A nanobody for a greasy strand surface on ribosomal protein bL21

A protein surface built mostly from strands poses a particular recognition problem. It has few deep pockets, so a binder must cover it with side chains that match its shape. Where the surface is largely nonpolar, those side chains must bury grease against grease, yet any polar group that is covered up still needs a partner. The target here is the large ribosomal subunit protein bL21 from Candidatus Paceibacterota, and the binder is a nanobody, a single antibody domain that reaches its target mainly through three loops, CDR1, CDR2 and CDR3. Everything said below about structure, contact or binding comes from computation; nothing was measured, and whether any of these designs really binds is unknown.

Target, bL21: MSKTSSLFAVIQLAGKQFLVEEEMSLIVPRLSGKEGEKFVIPDVLLVKSDTVCSVGTPTVTGASVSALLAKQQKAKKIRVATYKAKSRHRRVLGHRQPESVITIEKISLSKQ

Starting nanobody: EVQLVESGGGLVQAGGSLRLSCVASGIISDNTLLAWYRQPPGNERDWVATIFQEATFYADSVKGRFTVSRDNAKNTLYLQMNSLEPEDTATYYCWDQERQIWGQGTLVTVSS

Here is the predicted structure of the unmutated complex.
Amino acid sequence: MSKTSSLFAVIQLAGKQFLVEEEMSLIVPRLSGKEGEKFVIPDVLLVKSDTVCSVGTPTVTGASVSALLAKQQKAKKIRVATYKAKSRHRRVLGHRQPESVITIEKISLSKQ
Amino acid sequence: EVQLVESGGGLVQAGGSLRLSCVASGIISDNTLLAWYRQPPGNERDWVATIFQEATFYADSVKGRFTVSRDNAKNTLYLQMNSLEPEDTATYYCWDQERQIWGQGTLVTVSS
């Protein structure tokens, strides 16, 4: 019988939602901070573990996710934000956004 | 503005099955946390199931009996309920976390 125990969270970070687990790395829109800096993500929308299943409306009270800012990736300059009225077919050129790589360290639930 | 409309509720005998639908008036995507909740008569609203991206999560009381799914082409969230018991009697609501909106609810009554 396979182990059914897992610890997962859904977080809201940088305007997006992410499904994460401890020790996971992910790429997110650029965050402020220096590489190597640890920080806490307070906006946790769901936590699921072997003993707890909490879904926020909007967030799970007492939950937090700690993370490490592992790398800042700087893209090329962003496109000039203009439309040419004669061309409705915009090229999607401005999506070379700066990015951050983060590593999830701990998913925490505090006592109620 | 997006609205959610549940349907498929009704009276069913214990051991029976029902399939609930929740139709969104706007686009739903894999990046949206969608959930089912239920409110038994005289009680608070309880979490039932969640779908986010490819992952599904269930309350222990329904695991193995209920299945949440979605059809993004139809902007529809589903809840397949099997092996229903009288304790499953409740008004069932869908929830869109990103927009923080609830549906109007659909009543499920399970008789013994």
């Amino acid at each position: 019988m396979s182990k059914t125990s897992s610890l997962f969270a859904v977080i809201q970070l940088a305007g997006k939602q992410f499904l994460v687990e401890e020790e996971m790395s992910l790429i997110v829109p650029r965050l402020s901070g220096k590489e190597g800096e640890k920080f806490v993500i307070p906006d946790v929308l769901l936590v699921k573990s072997d003993t707890v299943c909490s879904v926020g409306t909007p967030t799970v009270t007492g939950a937090s996710v700690s993370a490490l800012l592992a790398k800042q990736q700087k893209a090329k300059k962003i496109r000039v934000a203009t439309y040419k009225a004669k061309s409705r077919h915009r090229r999607v050129l401005g999506h070379r956004q700066p990015e951050s790589v983060i590593t999830i360290e701990k998913i925490s639930l505090s006592k109620q | 503005e997006v609205q959610l409309v549940e349907s498929g509720g009704g009276l069913v005998q214990a051991g029976g099955s029902l399939r609930l639908s929740c139709v969104a008036s706007g686009i739903i995507s894999d990046n949206t946390l969608l959930a089912w909740y239920r409110q038994p008569p005289g009680n608070e609203r309880d979490w039932v199931a969640t779908i986010f991206q490819e992952a599904t999560f269930y309350a222990d009381s329904v695991k193995g009996r209920f299945t949440v799914s979605r059809d993004n082409a139809k902007n529809t969230l589903y809840l397949q309920m099997n092996s229903l018991e009288p304790e499953d009697t409740a008004t069932y609501y869908c929830w869109d976390q990103e927009r923080q909106i609830w549906g109007q609810g659909t009543l499920v009554t399970v008789s013994s």

Residues are numbered straight along each chain as shown, not by an antibody scheme. The target site offers Phe8, Val10, Phe18, Leu19, Leu45, Leu46, Cys53 and Val55 as nonpolar strand residues, with Gln17, Lys48 and Gly56 among them and Gly15, Thr57 and Pro58 in loops. The starting nanobody has no reliably modelled placement on this surface. In each trial, one or two changes are made to the running best, which is replaced only when a variant is predicted to bind better.

Trial 1 makes the change T32V in CDR1. The variant is a better predicted binder than the starting design, and V32 is carried forward. The model of the start is too uncertain to show what Thr32 does. In the new model, the binder's Val32 only grazes the target's Gln17. Valine is close to threonine in size but lacks its hydroxyl, so a lower cost of burying the side chain may help; so light a contact does not fully explain the gain.

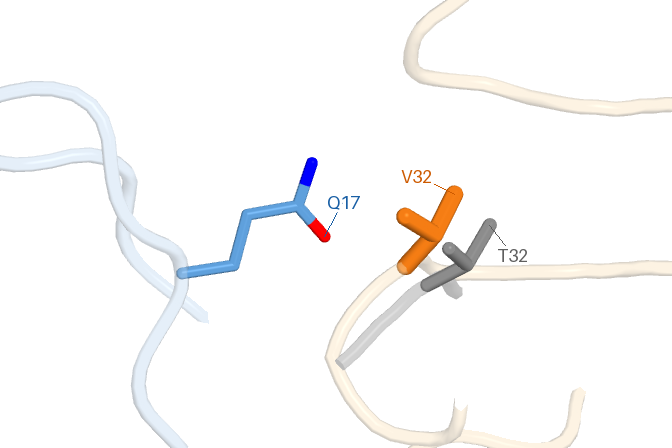
T32V in CDR1, with the old side chain in gray, the new one in orange and the target's Gln17 in blue. These views use one predicted model apiece and draw its polar contacts as dashes; the text counts only contacts that most of the models share.

Trial 2 combines L33S in CDR1 with E54D in CDR2. The pair is a far poorer predicted binder, so the running best stands. In it, the binder's Leu33 lies against the target's Val10, Leu45 and Leu46, while its backbone hydrogen-bonds to Gln17. Glu54 has no lasting contact. The variant's own placement is unreliable, so its contacts cannot be read. Serine is small and polar, which probably suits this nonpolar patch badly, but the two changes are not tested apart.

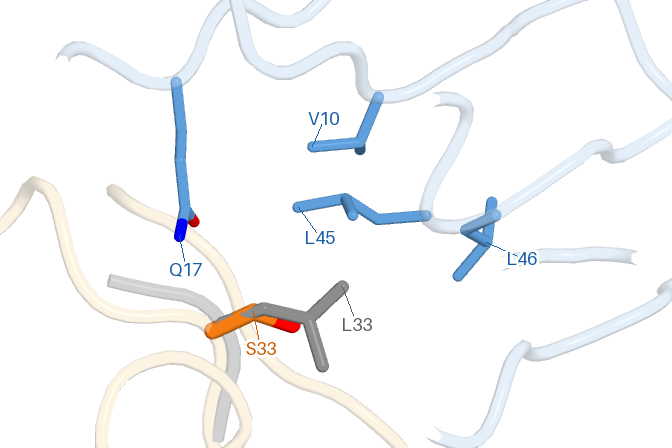
L33S, laid onto the earlier design's pose, near the target's Val10, Gln17, Leu45 and Leu46.

Trial 3 changes two CDR2 residues, F52L and A55D. Together they make a far poorer predicted binder, and neither is kept. Phe52 of the running best covers the target's Val10, Gln17, Phe18 and Leu19, and Ala55 makes slight contact with Leu19. No dependable interface is modelled for the variant. Leucine has no aromatic ring and aspartate brings a charge next to nonpolar residues; either could be to blame, and the trial cannot say which.

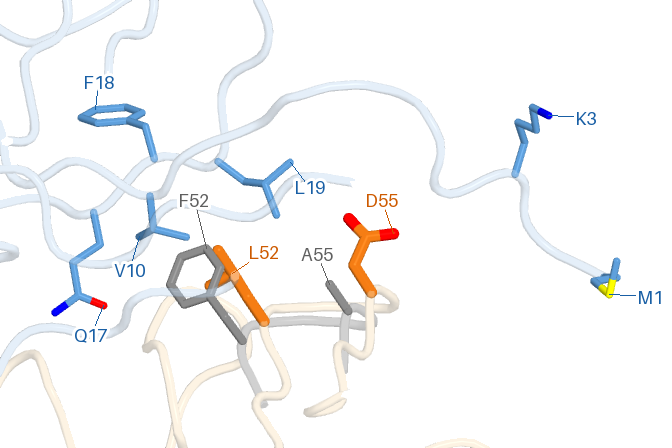
F52L and A55D in CDR2, with the target's Val10, Gln17, Phe18 and Leu19 among the residues drawn.

Trial 4 pairs F52Y in CDR2 with W95H in CDR3. This variant, too, is a far poorer predicted binder, and Phe52 and Trp95 remain. Phe52 sits on the same four target residues as before, and Trp95 rests on the target's Thr57. With the variant's placement in doubt, what replaces those contacts is unknown. Both new side chains are more polar than the old ones, which may count against them on this surface, though the blame cannot be divided.

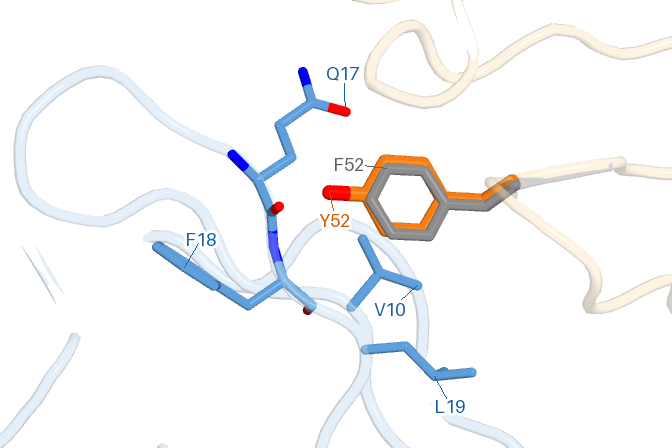
F52Y, laid onto the earlier design's pose, beside the target's Val10, Gln17, Phe18 and Leu19.

Trial 5 returns to CDR1 with a single change, L33I. It is a poorer predicted binder, and Leu33 stays. The position still faces Val10, Leu45 and Leu46 on the target, with its backbone bonded to Gln17, but the model of the variant is not firm enough to show what isoleucine does there. Leucine and isoleucine have the same atoms and are similarly greasy, so the likelier problem is shape: isoleucine branches closer to the backbone.

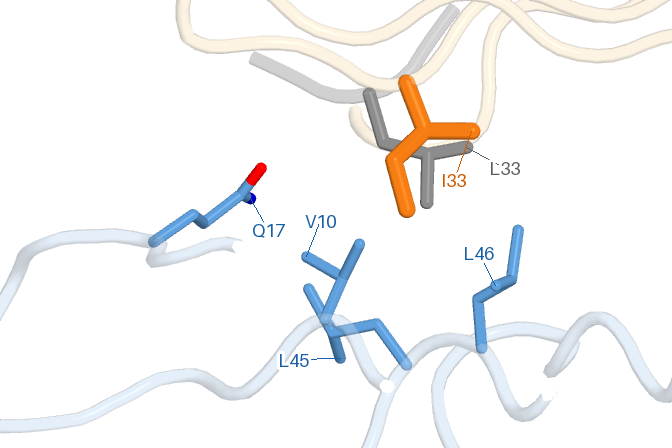
L33I in CDR1, near the target's Val10, Gln17, Leu45 and Leu46.

Trial 6 joins V32P in CDR1 to Q53F in CDR2. The double variant is a poorer predicted binder and is set aside. In the running best both positions sit at the margin of the interface, Val32 touching the target's Gln17 lightly and Gln53 doing the same to Leu19. Contacts this slight do not explain the loss, and the variant has no trustworthy pose to consult. Proline does restrict the backbone, which may disturb CDR1, but the phenylalanine could equally be responsible.

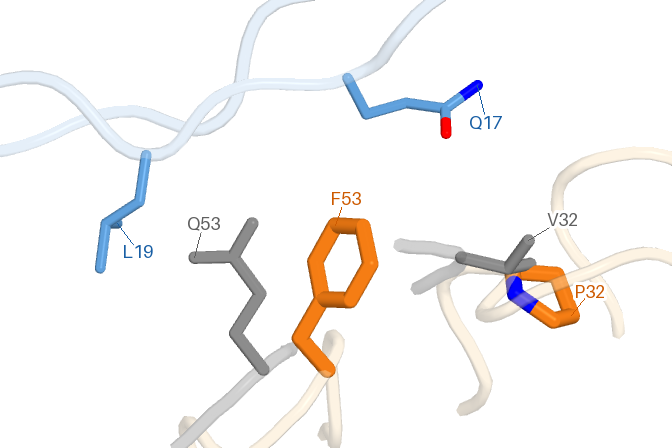
V32P and Q53F, with the target's Gln17 and Leu19.

Trial 7 brings two CDR2 changes, F52L and F57W. The result is a far poorer predicted binder, and both phenylalanines are retained. Phe52 covers Val10, Gln17, Phe18 and Leu19 of the target; Phe57 lies on Leu46 and on Lys48. The variant cannot be placed with confidence. One side chain shrinks and the other grows, so a poorer fit is plausible at either position, and this trial does not separate them.

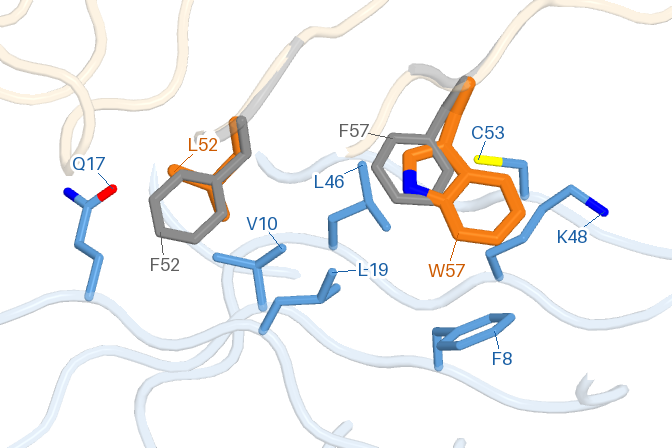
F52L and F57W, laid onto the earlier design's pose, with the target's Val10, Gln17, Leu19, Leu46 and Lys48 among the residues drawn.

Trial 8 makes one change in CDR2, A55M. It is a poorer predicted binder, so Ala55 remains. Alanine makes only a slight contact with the target's Leu19, and no reliable new contact can be assigned to methionine. Methionine is nonpolar, so polarity is not the likely obstacle; its much greater length may not fit among the neighbors present in this version of the design.

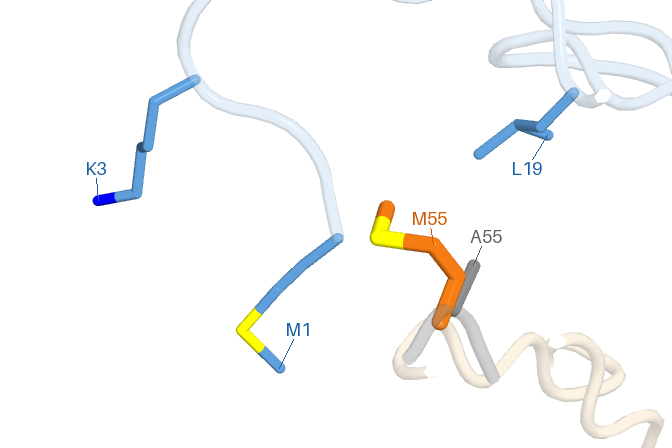
A55M in CDR2, with the target's Met1, Lys3 and Leu19.

Trial 9 changes CDR1 at a different point, S29D. The variant is a far poorer predicted binder, and Ser29 is kept. This serine has no lasting contact with the target in the running best, so the contacts offer no explanation. The change adds a negative charge, but whether that acts on the loop or on the target is not shown.

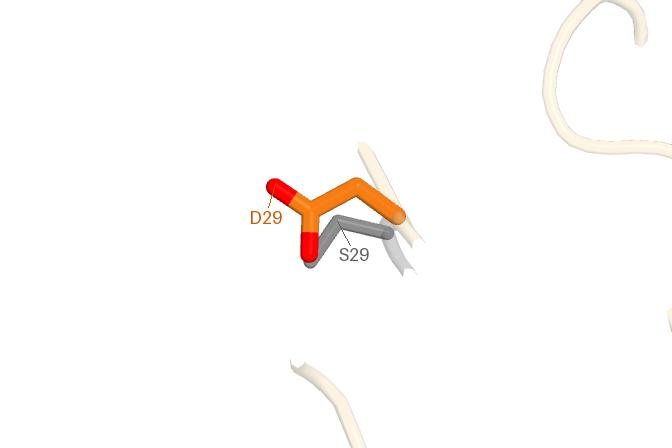
S29D in CDR1, laid onto the earlier design's pose, with no target residue close enough to be drawn.

Trial 10 alters CDR2 with F52P and T56S. The pair is a far poorer predicted binder and is not adopted. Phe52 again accounts for the contacts with the target's Val10, Gln17, Phe18 and Leu19, whereas Thr56 has none that last. Proline lacks the aromatic ring and is much smaller, so lost coverage is a reasonable suspicion, but no firm model of the variant confirms it and T56S is not tested alone.

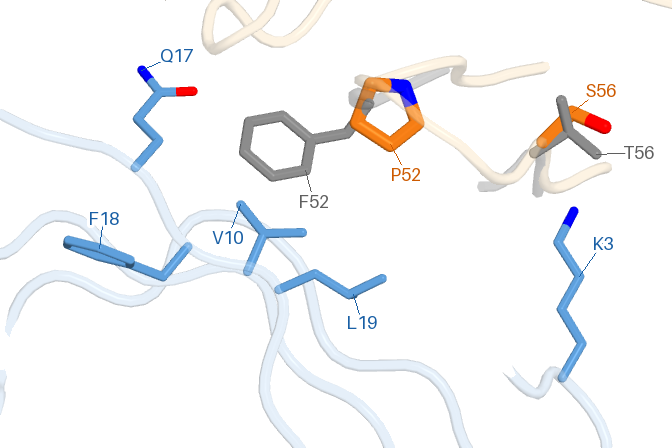
F52P and T56S, laid onto the earlier design's pose, with the target's Val10, Gln17, Phe18 and Leu19 among the residues drawn.

Trial 11 moves to CDR3 with E98Q. The variant is about an equal predicted binder, and the running best keeps Glu98. Glutamate and glutamine alike make only a light contact with the target's Gln17. The two are nearly the same size and differ in charge, so the negative charge here seems to matter little.

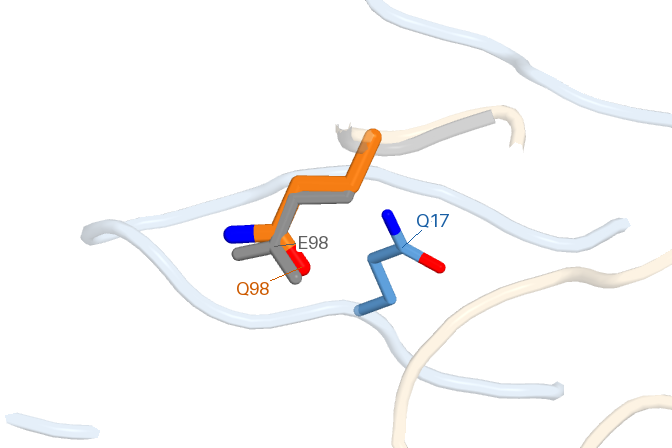
E98Q in CDR3, beside the target's Gln17.

Trial 12 makes the neighboring change Q97N. It is a far better predicted binder, and N97 joins V32 in the running best. The binder's Gln97 hydrogen-bonds to the target's Gln17 and to the backbone of Pro58, and also lies against Leu45. Asn97 gives up the contacts with Gln17 and Leu45, keeps the bond to the Pro58 backbone, and now packs against Pro58 as well. Asparagine has the same amide group on a shorter side chain, which may suit this loop better. Still, fewer listed contacts accompany a large gain, so they explain it only in part.

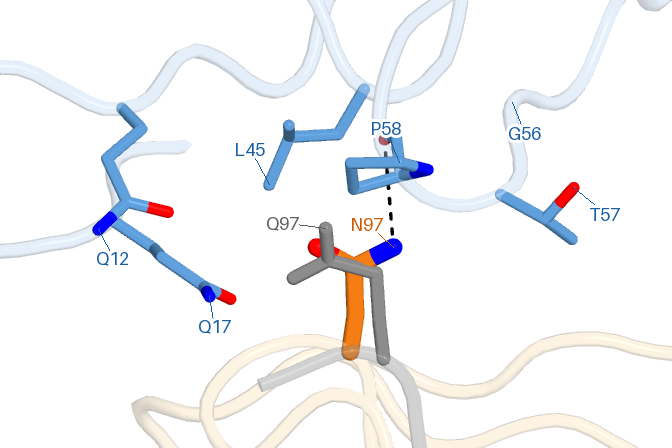
Q97N in CDR3, with the target's Gln17, Leu45, Gly56, Thr57 and Pro58 among the residues drawn.

Trial 13 tries L33I again, now alongside N97. It is a far poorer predicted binder, and Leu33 is retained. In this running best, Leu33 packs on the target's Val10 and Leu45, and its backbone still bonds to Gln17. The isoleucine variant lacks a dependable pose. As before, the side chain's branching is a likelier cause than its polarity.

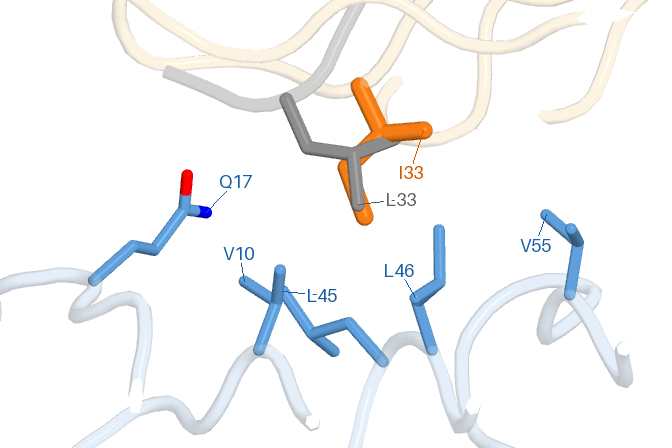
L33I in the N97 design, with the target's Val10, Gln17, Leu45, Leu46 and Val55.

Trial 14 makes the single CDR2 change F57Y. The variant is a far poorer predicted binder, so Phe57 stays. That ring lies against the target's Leu46 and Lys48, and the model does not settle where tyrosine would go. Tyrosine keeps the ring and adds a hydroxyl, so the added polarity is a plausible fault.

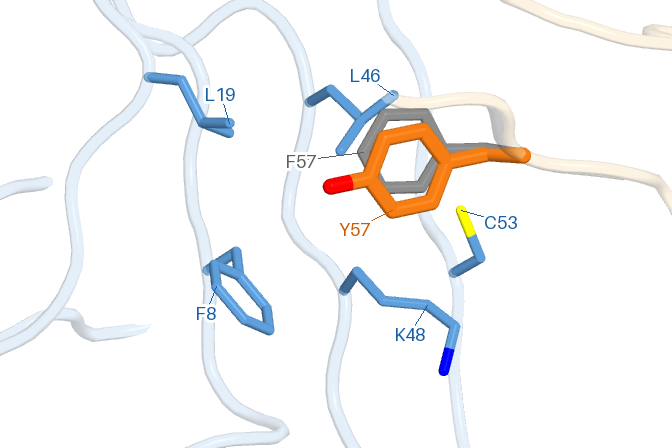
F57Y, laid onto the earlier design's pose, with the target's Leu46 and Lys48 among the residues drawn.

Trial 15 combines F52I and F57W, both in CDR2. They give a far poorer predicted binder, and neither is carried forward. The old side chains hold their familiar places, Phe52 over the target's Val10, Gln17, Phe18 and Leu19, and Phe57 over Leu46 and Lys48. No new contacts can be trusted. Isoleucine is nonpolar but has no ring, so greasiness alone may not be enough at position 52; the tryptophan, however, may share the blame.

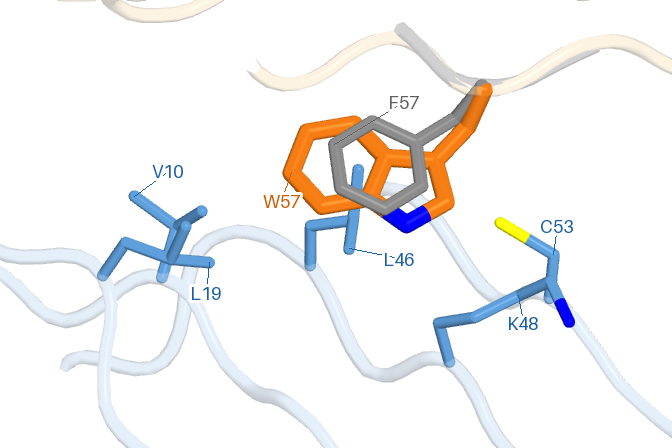
F57W, laid onto the earlier design's pose, with the target's Val10, Leu19, Leu46, Lys48 and Cys53.

Trial 16 pairs V32I in CDR1 with F52L in CDR2. This is a far poorer predicted binder, and Val32 and Phe52 remain. Val32 has only its light touch on the target's Gln17, while Phe52 has the broad contact already described. The variant's position is uncertain. The loss of the aromatic ring is the more natural suspect, given how much more Phe52 touches, but V32I is not cleared.

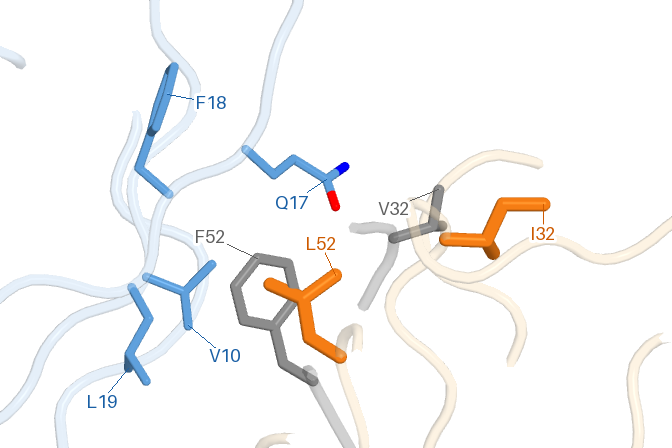
V32I and F52L, with the target's Val10, Gln17, Phe18 and Leu19.

Trial 17 changes CDR2 twice, with A55M and F57L. The pair is a better predicted binder, and both changes enter the running best. Ala55 touches Leu19 of the target only lightly; Met55 packs on Phe8 instead. Leu57 keeps the contacts of Phe57 with Leu46 and Lys48 and adds Phe8. Elsewhere, the binder's Leu33 trades Leu45 for Leu46. A55M alone is poorer in the earlier design, so the smaller leucine may make room for methionine, but F57L is not tested alone.

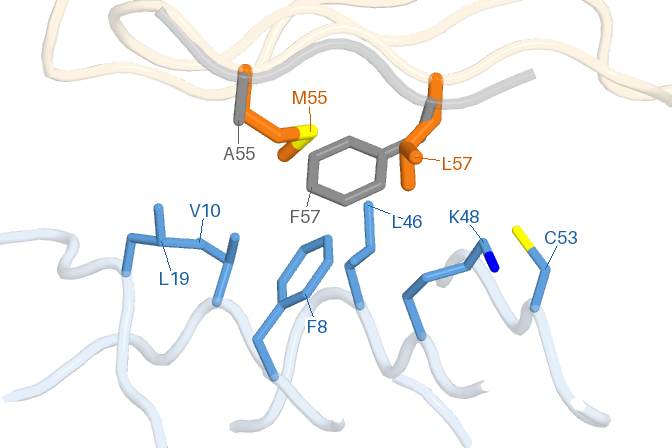
A55M and F57L in CDR2, with the target's Phe8, Leu19, Leu46 and Lys48 among the residues drawn.

Trial 18 makes the CDR3 change E98D. It is about an equal predicted binder, and Glu98 is kept. Glutamate makes light contact with the target's Gly15 and Gln17; aspartate instead hydrogen-bonds to Gln12. The charge is unchanged and the side chain is shorter, and the exchange of contacts appears to bring no net benefit.

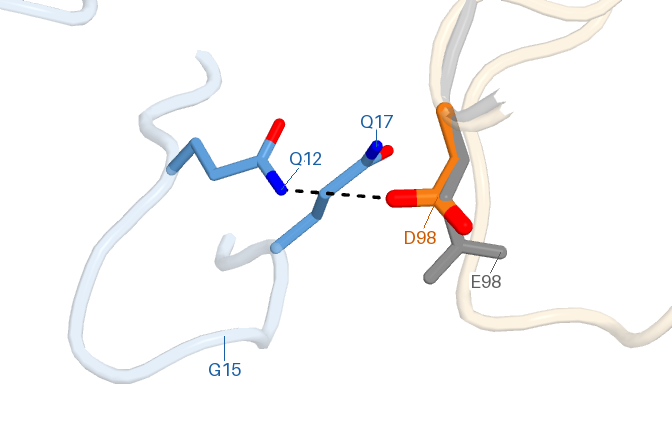
E98D in CDR3, with the target's Gln12, Gly15 and Gln17.

The overall best is therefore the design from trial 17, which carries T32V, A55M, F57L and Q97N. It is a far better predicted binder than the starting nanobody, and its interface is modelled with confidence.

Final nanobody: EVQLVESGGGLVQAGGSLRLSCVASGIISDNVLLAWYRQPPGNERDWVATIFQEMTLYADSVKGRFTVSRDNAKNTLYLQMNSLEPEDTATYYCWDNERQIWGQGTLVTVSS

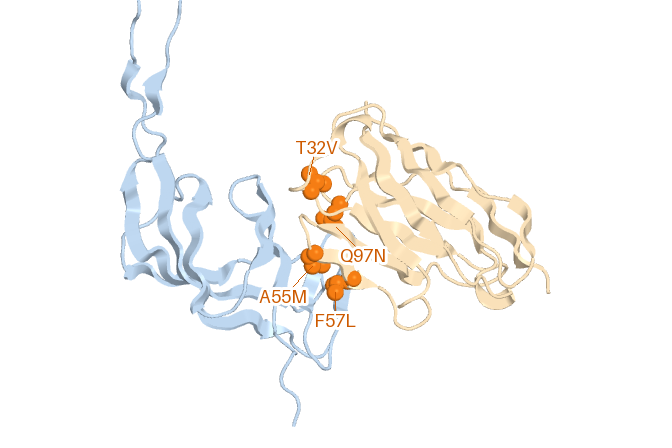
The whole final complex, with the target in pale blue, the nanobody in pale orange and the side chains that differ from the start as orange spheres.

What this target wants, as far as the predictions go, is a nonpolar, closely fitted CDR1 and CDR2 with an amide in CDR3. Position 33 favors leucine, against Val10 and Leu46; isoleucine fails twice on its own, so shape seems to matter as well as grease. Position 52 favors phenylalanine, over Val10, Gln17, Phe18 and Leu19. Leucine, isoleucine, tyrosine and proline all fare far worse there, though always with a second change. Positions 55 and 57 are best treated as a pair: methionine with leucine reaches Phe8, while methionine beside Phe57 does not help. Tyrosine at 57 is best avoided, and tryptophan there is doubtful, having been tried only with changes at 52. Position 97 favors asparagine, whose side chain hydrogen-bonds to the backbone of Gly56 and Pro58 in the final model. Valine suits position 32, and position 98 tolerates glutamate, glutamine or aspartate. Trp95 packs on Thr57 and Pro58 and is worth keeping, though its only replacement, histidine, came with F52Y. Tyr37, Trp47, Thr50, Gln100 and Trp102 also touch the target but are untested. Finally, S29D is a caution that a residue without a lasting contact can still matter to the prediction.